The starting design is a 74-residue minibinder set against a YbgC/FadM family acyl-CoA thioesterase from a Rhodobiaceae bacterium.

Target sequence: MSAAWPDLAGRIGEDGVHRLGVRVYYEDTDFSGVVYHASFLRFMERGRSDFMRWTGIDHNDLMDADGGLAFAVRKMTIDFIGSAGIDDVLSIETWMGDMRGASMLVKQRVLLDGRPIMIADVKVALVTRSGKPRRMPLWLRKIFAPHAPEGADVDGPE

Starting binder: GRFRFRRAFSYDFYFEIAFAMLAAAAKDPNASFELELKELPNGSVVVIIKINPDDDDVYVVVFDPDGSIRFSRR

In silico complex, binder last:
Amino acid sequence: MSAAWPDLAGRIGEDGVHRLGVRVYYEDTDFSGVVYHASFLRFMERGRSDFMRWTGIDHNDLMDADGGLAFAVRKMTIDFIGSAGIDDVLSIETWMGDMRGASMLVKQRVLLDGRPIMIADVKVALVTRSGKPRRMPLWLRKIFAPHAPEGADVDGPE
Amino acid sequence: GRFRFRRAFSYDFYFEIAFAMLAAAAKDPNASFELELKELPNGSVVVIIKINPDDDDVYVVVFDPDGSIRFSRR
Repeated sequence: MSAAWPDLAGRIGEDGVHRLGVRVYYEDTDFSGVVYHASFLRFMERGRSDFMRWTGIDHNDLMDADGGLAFAVRKMTIDFIGSAGIDDVLSIETWMGDMRGASMLVKQRVLLDGRPIMIADVKVALVTRSGKPRRMPLWLRKIFAPHAPEGADVDGPE
Repeated sequence: GRFRFRRAFSYDFYFEIAFAMLAAAAKDPNASFELELKELPNGSVVVIIKINPDDDDVYVVVFDPDGSIRFSRR
């Protein structure tokens, strides 16, 4: 049985890293044919979104909890190491770092031909509709537990 | 069951827009960036951008509730 066509989903490998393939199109590049640094942020967002879908987090459960919850990006540290151009196929890697209270570190890389061309740390916080931080509820921490590094705050009170 | 469109992460567009306004620095293949988002009590969103760890230059993009966007270098 084959996946539905087209299949856009990424996959988590044996190393615990989620990978999403992205082809570069002209809209991603400047006039010189080099991918904008800002385009990498769009690729990163796709990677994080696909990772969340893969873990099974139900958007409706987030929207229903506590009057509506979402992950808000608070900080990014980005190192650009190389460049990419038209028609390149990039691998957007996403995995979890530390998780504390309302916050979670999401680690990402972008690879071209197996070599990293960008490395990033993305700090997100779980927030209410008014933007106030909320400690991740137990049900959400349990979903992240298989993906969290040793020592992450996956047990504890609501 | 019914499928709903997911929005797992928010505020990405503030970072993307703020970063794009710094387009000249975006072509250095060895550039490092630290971006931090703050929400002000008046509803404005502020993105603070530092380029390379040793650079004294700080760039600030402010997204005001009325839709205006302000950019400055410190």

The binder's first strand pairs, backbone to backbone, with the target strand from R74 to F80, and a binder loop continues the pairing at target F71 and V73. In that loop, F9 rests against target R48, M52, F71 and V124. The binder's first helix lays F15 and F19 on the surface, while its D12 and E16 form salt bridges with target R48 and R42. All structures and binding effects here are model predictions, so experiments might show something different.

## Design 1: R6→K and A8→G

The predicted consequence of R6→K and A8→G is preserved binding. In the binder's loop, R6 hydrogen-bonds to the backbone of target M52 and I57, and A8 leans on M52. Lysine only grazes target R129 and glycine makes no lasting contact, though binder F3 now meets target A70. The old contacts seem dispensable, but with no gain, the starting design stays.

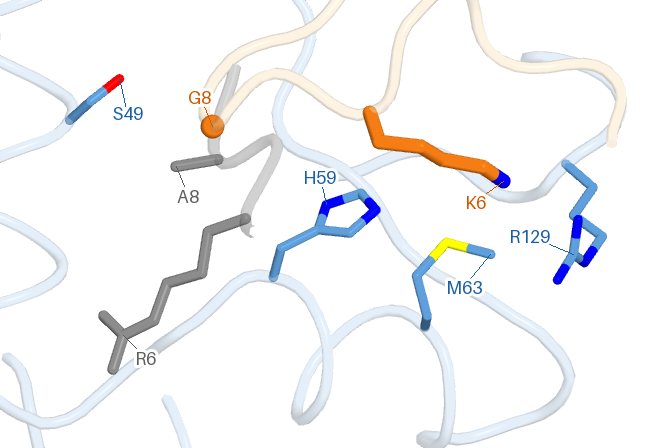
R6→K and A8→G near target S49, H59, M63 and R129, with the old binder laid onto the new pose, old side chains gray, new ones orange and target residues blue. Only one of the repeated predictions is pictured each time, with dashes for its possible hydrogen bonds; the text goes by what most predictions agree on, which may be fewer bonds.

## Design 2: R4→N and F19→Y

With R4→N and F19→Y in place, the target is predicted to be engaged less well than by the starting design. Binder position 4 loses its hydrogen bond to target N60. On the helix, tyrosine gains one to target H37 but loses the packing against L41. A hydroxyl may suit this largely nonpolar patch poorly, though either replacement could be responsible. Neither is kept.

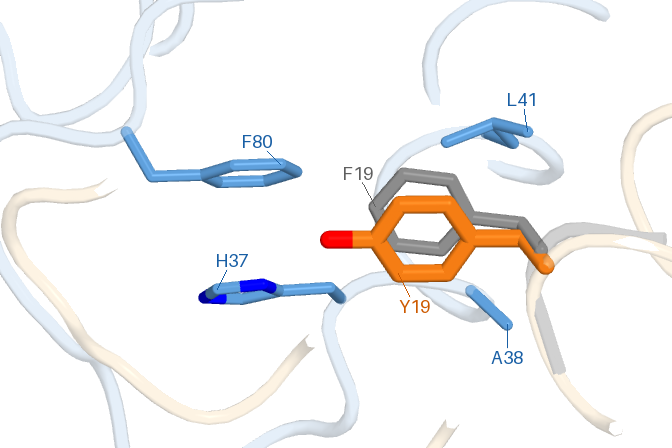
F19→Y beside target H37, A38, L41 and F80.

## Design 3: R4→S and F5→S

Per the model, R4→S and F5→S probably leave recognition of the target intact. Neither loop serine holds a contact, whereas R4 bonds to target N60 and F5 brushes target H59. This suggests that the N60 bond contributes little. The starting design remains the best so far.

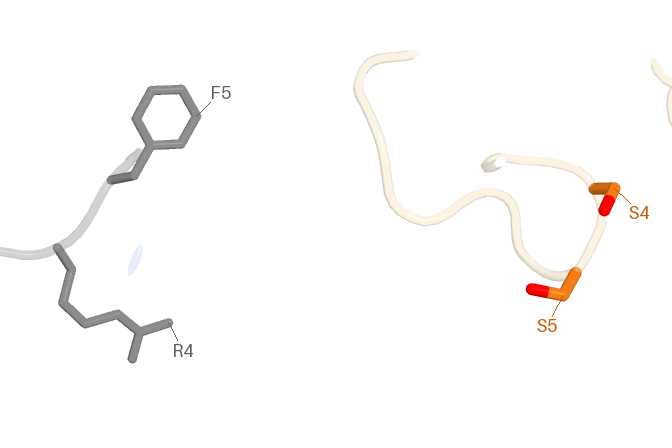
R4→S and F5→S, with the old binder laid onto the new pose and no target residue near enough to draw.

## Design 4: R7→W, Y11→R and E16→F

Making R7→W, Y11→R and E16→F leaves computed binding about the same. The tryptophan finds no steady partner, and arginine lies against target A72 just as tyrosine does. On the helix, phenylalanine trades the salt bridge with target R42 for packing against A38 and R42, so nonpolar contact may make up for the lost charge pair. None is carried forward.

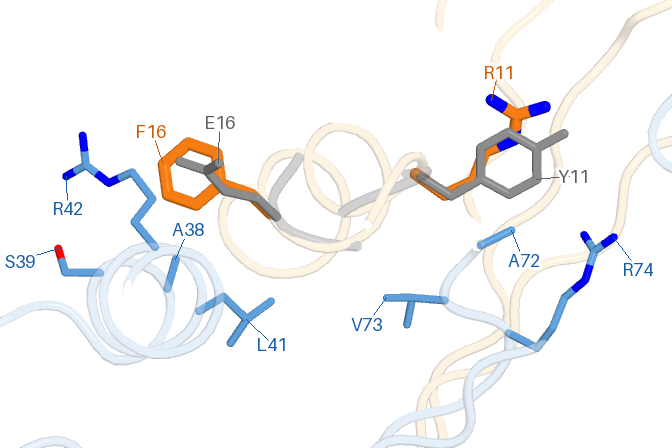
E16→F and Y11→R among target residues including A38, R42, A72 and R74.

## Design 5: R6→H, F33→L and L37→W

Carrying R6→H, F33→L and L37→W, the binder is expected to hold the target less well than the best design so far. Histidine loses R6's contacts. On the binder strand, the smaller L33 keeps target F80 but no longer reaches H37, while W37 adds a hydrogen bond to the backbone of target V73. The pose shifts, and binder E39 loses its salt bridge with target R74. No single cause can be picked out, and all three are dropped.

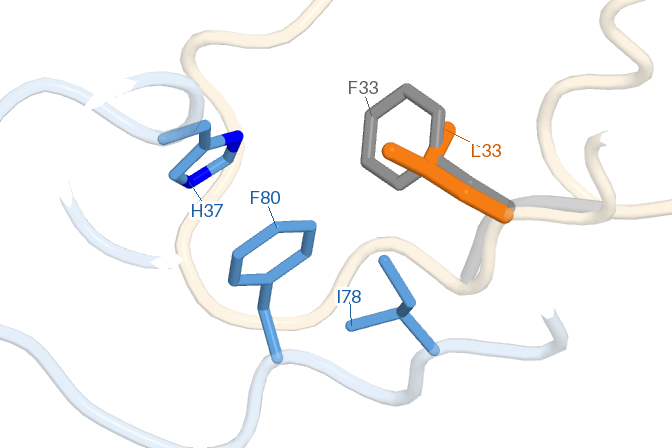
F33→L next to target H37, I78 and F80.

## Design 6: R6→K, P29→F and E34→P

The model suggests that R6→K, P29→F and E34→P greatly impair recognition. It can no longer place the binder with confidence. Binder E34 normally forms a salt bridge with target K75 from the middle of the paired strand. Proline removes that charge and lacks the backbone NH a regular strand uses, making it the likeliest culprit, although it is not tested alone. The set is discarded.

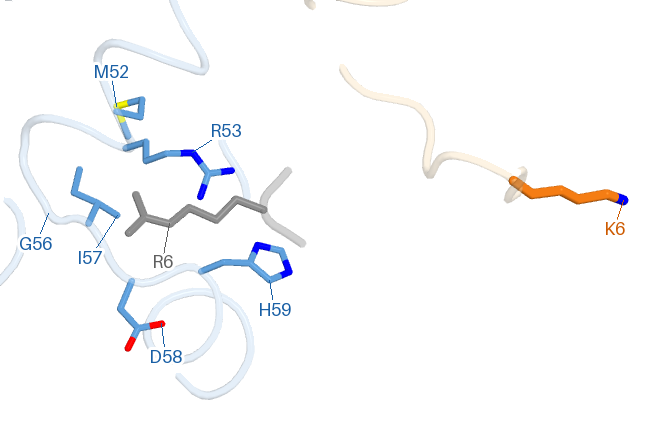
R6→K, with the variant laid onto the earlier pose, near target M52, R53, I57 and H59.

## Design 7: S10→T

The predicted result of S10→T is stronger binding. This loop residue keeps its backbone hydrogen bonds with target F71 and V73. Serine's additional bond to the F71 backbone gives way to packing against target A70 and A72. Nearby, binder A8 gains a backbone bond with F71, and binder R6 reaches target M63. Threonine's extra methyl group and preference for extended backbones plausibly settle the loop along the target strand. This becomes the best design so far.

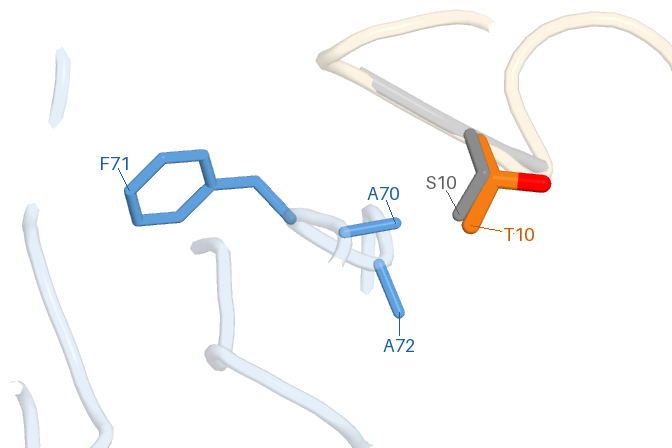
S10→T against target A70, F71 and A72.

## Design 8: D12→S

With D12→S, modelled engagement is weaker than in the best design so far. The helix aspartate forms a salt bridge with target R48 and sits against E45, while serine only skims them. Binder F9 also loses R48, and the loop's recently gained contacts at R6 and A8 disappear. The charge pair seems to help position this whole stretch, and D12 stays.

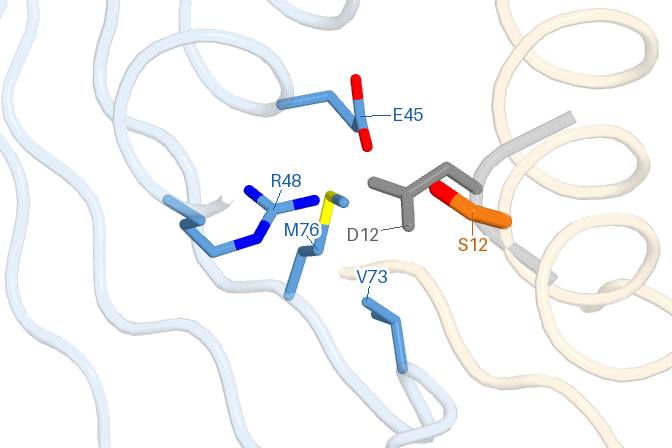
D12→S near target E45, R48, V73 and M76.

## Design 9: F9→R

According to the model, F9→R probably impairs recognition. Phenylalanine nestles among target R48, M52, F71 and V124, but arginine finds no stable contact, and neighboring loop contacts fall away too. A mostly greasy site bordered by an arginine is likely a poor home for another positive charge. F9 is retained.

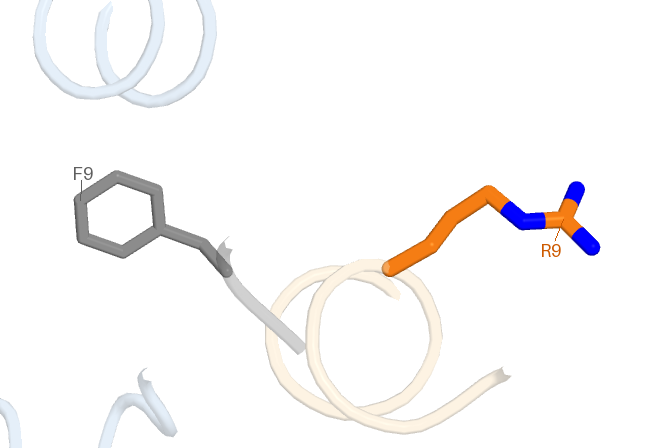
F9→R, with the old binder laid onto the new pose and no target residue within drawing range.

## Design 10: R4→T, N30→F and L37→K

Together, R4→T, N30→F and L37→K bring a large drop in predicted binding. Locally, little looks amiss: position 4 has almost no contact to lose, F30 gains packing on target I81, and K37 keeps the backbone bond with target R74 while adding a bond to V73. Elsewhere, binder R6, A8 and F9 each lose a contact. Lysine beside R74 may be repelled, but the contacts do not explain so large a drop. None is kept.

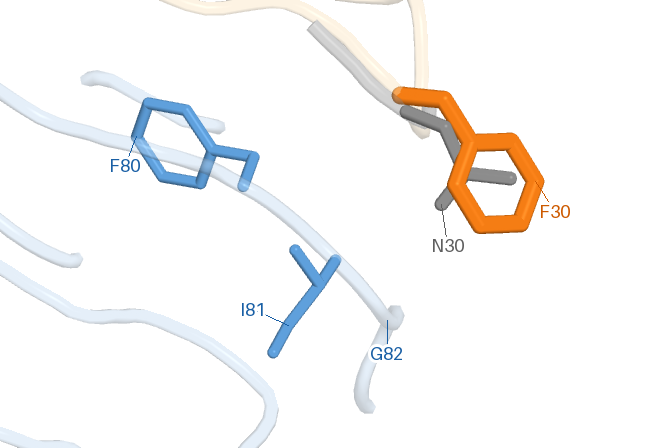
N30→F beside target F80, I81 and G82.

## Design 11: Y11→A and L35→P

With Y11→A and L35→P in place, the binder is predicted to engage the target far less well. No reliable bound arrangement emerges. Alanine removes the ring that rests on target A72, and proline lands where the binder backbone hydrogen-bonds to target M76. As in design 6, a proline disrupting the paired strand is the natural reading, though the lost tyrosine may contribute. Both are dropped.

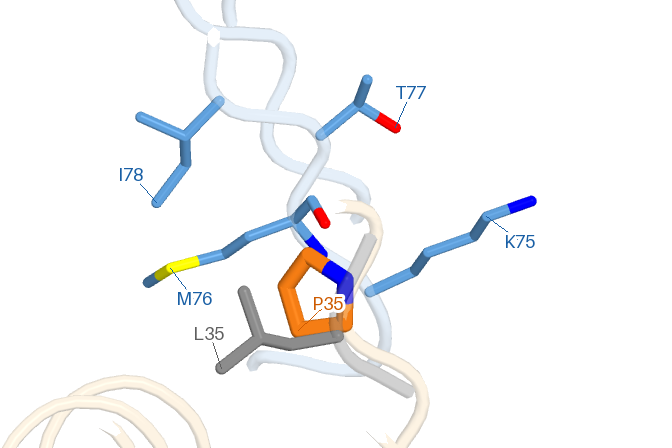
L35→P, with the variant laid onto the earlier pose, alongside target K75, M76, T77 and I78.

## Design 12: L37→M

By the model's estimate, L37→M probably weakens recognition. Methionine keeps the strand's backbone bond with target R74 and adds packing against it. Over in the loop, however, binder T10 loses its contact with target A70 and its backbone bond with F71, and binder R6 leaves target M63. Those losses may outweigh the local gain. L37 stays.

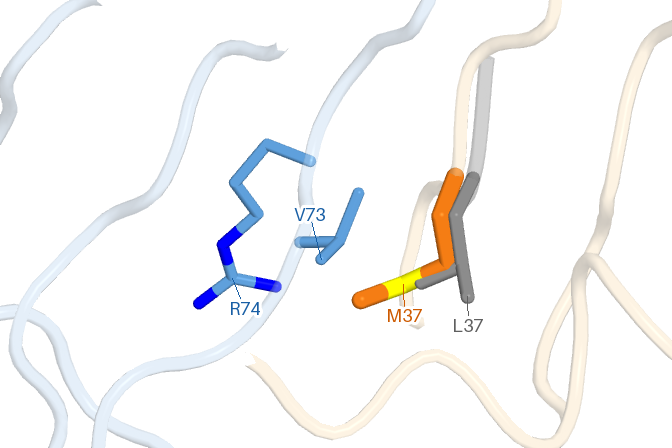
L37→M next to target V73 and R74.

## Design 13: R4→M, F15→M and F19→H

The computed consequence of R4→M, F15→M and F19→H is much weaker binding. On the binder helix, F15 covers target V73 through M76, and F19 covers target H37, A38, L41 and F80. Neither successor holds a contact, and M4 only brushes the surface. The pose shifts, and binder F9 loses target M52. Removing both hydrophobic rings at once probably unseats the helix. The set is discarded.

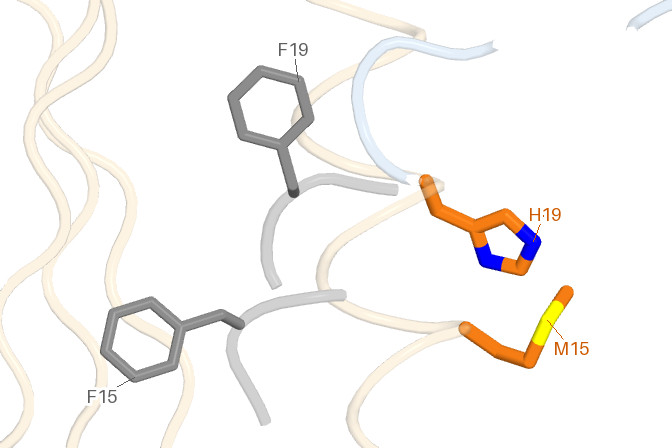
F15→M and F19→H, with the old binder laid onto the new pose and no target residue close enough to show.

## Design 14: A8→S, F19→V and P29→E

With A8→S, F19→V and P29→E, the target is predicted to be engaged better than by the best design so far. Serine keeps the backbone bond with target F71, hydrogen-bonds to H59 and rests against M52. Valine gives up target F80 but still meets H37, A38 and L41, so a smaller nonpolar side chain appears sufficient there. E29 stays at the fringe, while binder L35 gains packing on target M76 and I78. The credit cannot be divided, and all three are carried forward.

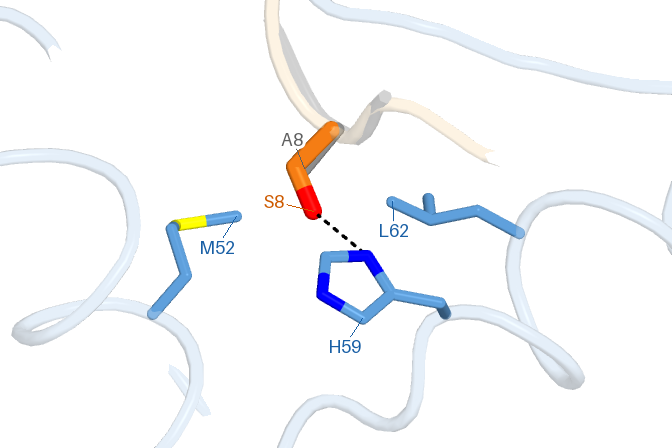
A8→S near target M52, H59 and L62.

## Design 15: E16→Q, E29→R and F33→L

Per the model, E16→Q, E29→R and F33→L probably leave recognition about the same. Glutamine loses the salt bridge with target R42 but hydrogen-bonds to target E45. Binder R29 gains a salt bridge with target D30 and contacts with target V34 and H37, while L33 keeps phenylalanine's contacts. Gains and losses may cancel, and design 14 remains the best so far.

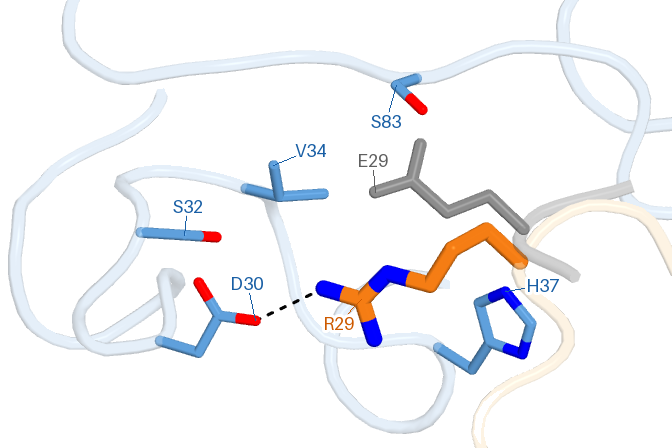
E29→R among target D30, S32, V34, H37 and S83.

## Design 16: Y11→W and E29→A

The expected effect of Y11→W and E29→A is weakened binding. Tryptophan extends from target A72 to R74 and G131, and A29 makes a backbone hydrogen bond to target H37. Both loop positions gain contacts, so these do not account for the result. Neither replacement is kept.

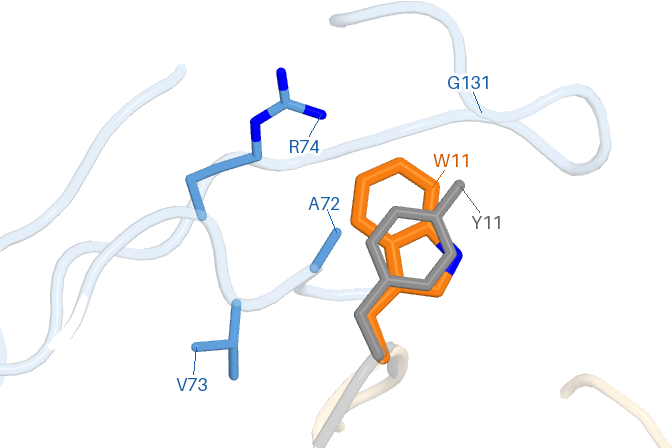
Y11→W beside target A72, V73, R74 and G131.

## Design 17: S8→F and F33→L

With S8→F and F33→L in place, predicted engagement is better than in the best design so far. Phenylalanine gives up serine's hydrogen bond to target H59 but spreads across S49, M52, R53, I57, D58, H59 and L62, keeping the backbone bond with F71. On the strand, L33 preserves the bond to target I78 and the packing on F80. Filling the site around M52 is the likelier source of the gain, though neither replacement is tested alone. Both are kept.

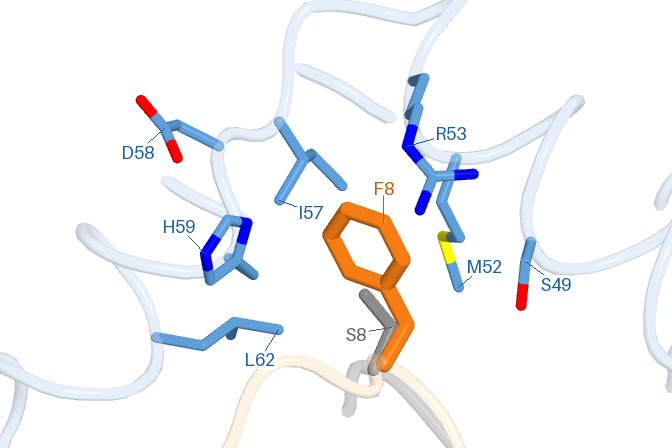
S8→F among target S49, M52, R53, I57, D58, H59 and L62.

## What this target wants

Design 17 is the best overall, with a confidently modelled interface and far better predicted binding than the start. It carries A8→F, S10→T, F19→V, P29→E and F33→L.

Final binder: GRFRFRRFFTYDFYFEIAVAMLAAAAKDENASLELELKELPNGSVVVIIKINPDDDDVYVVVFDPDGSIRFSRR

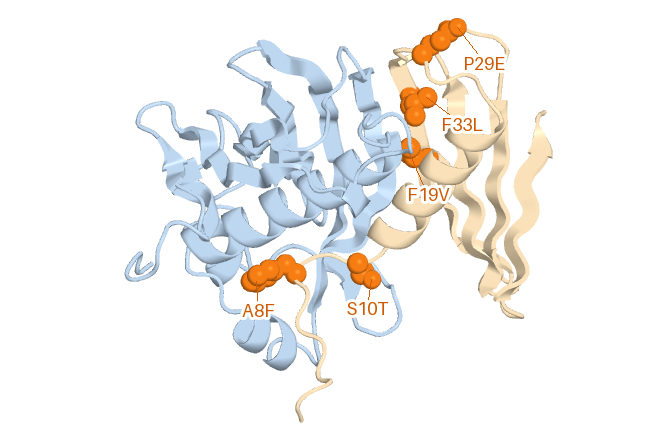
The whole final complex, with the target pale blue, the binder pale orange and side chains that differ from the start as orange spheres.

The predictions favor a binder that pairs with the target's strand from F71 to F80, using the backbone of loop positions 8 and 10 and strand positions 31, 33, 35 and 37. In the loop, they favor phenylalanines at 8 and 9 around target M52, and threonine over serine at 10.

On the binder helix, they favor aspartate at 12 facing target R48, along with nonpolar side chains at 15 and 19, which are phenylalanine and valine in the best design. Binder E34 and E39 complement target K75 and R74. The salt bridge at binder position 16 looks negotiable, as do the side chains at 4 through 7, and position 33 can accommodate phenylalanine or leucine.

The predictions argue against proline in the paired strand and against replacing both helix phenylalanines with methionine and histidine, though these lessons come from combined replacements. Single replacements disfavor arginine at binder position 9, serine at 12 and methionine at 37. An added local contact is not enough in itself: the designs predicted to bind better make their gains while keeping the backbone pairing intact.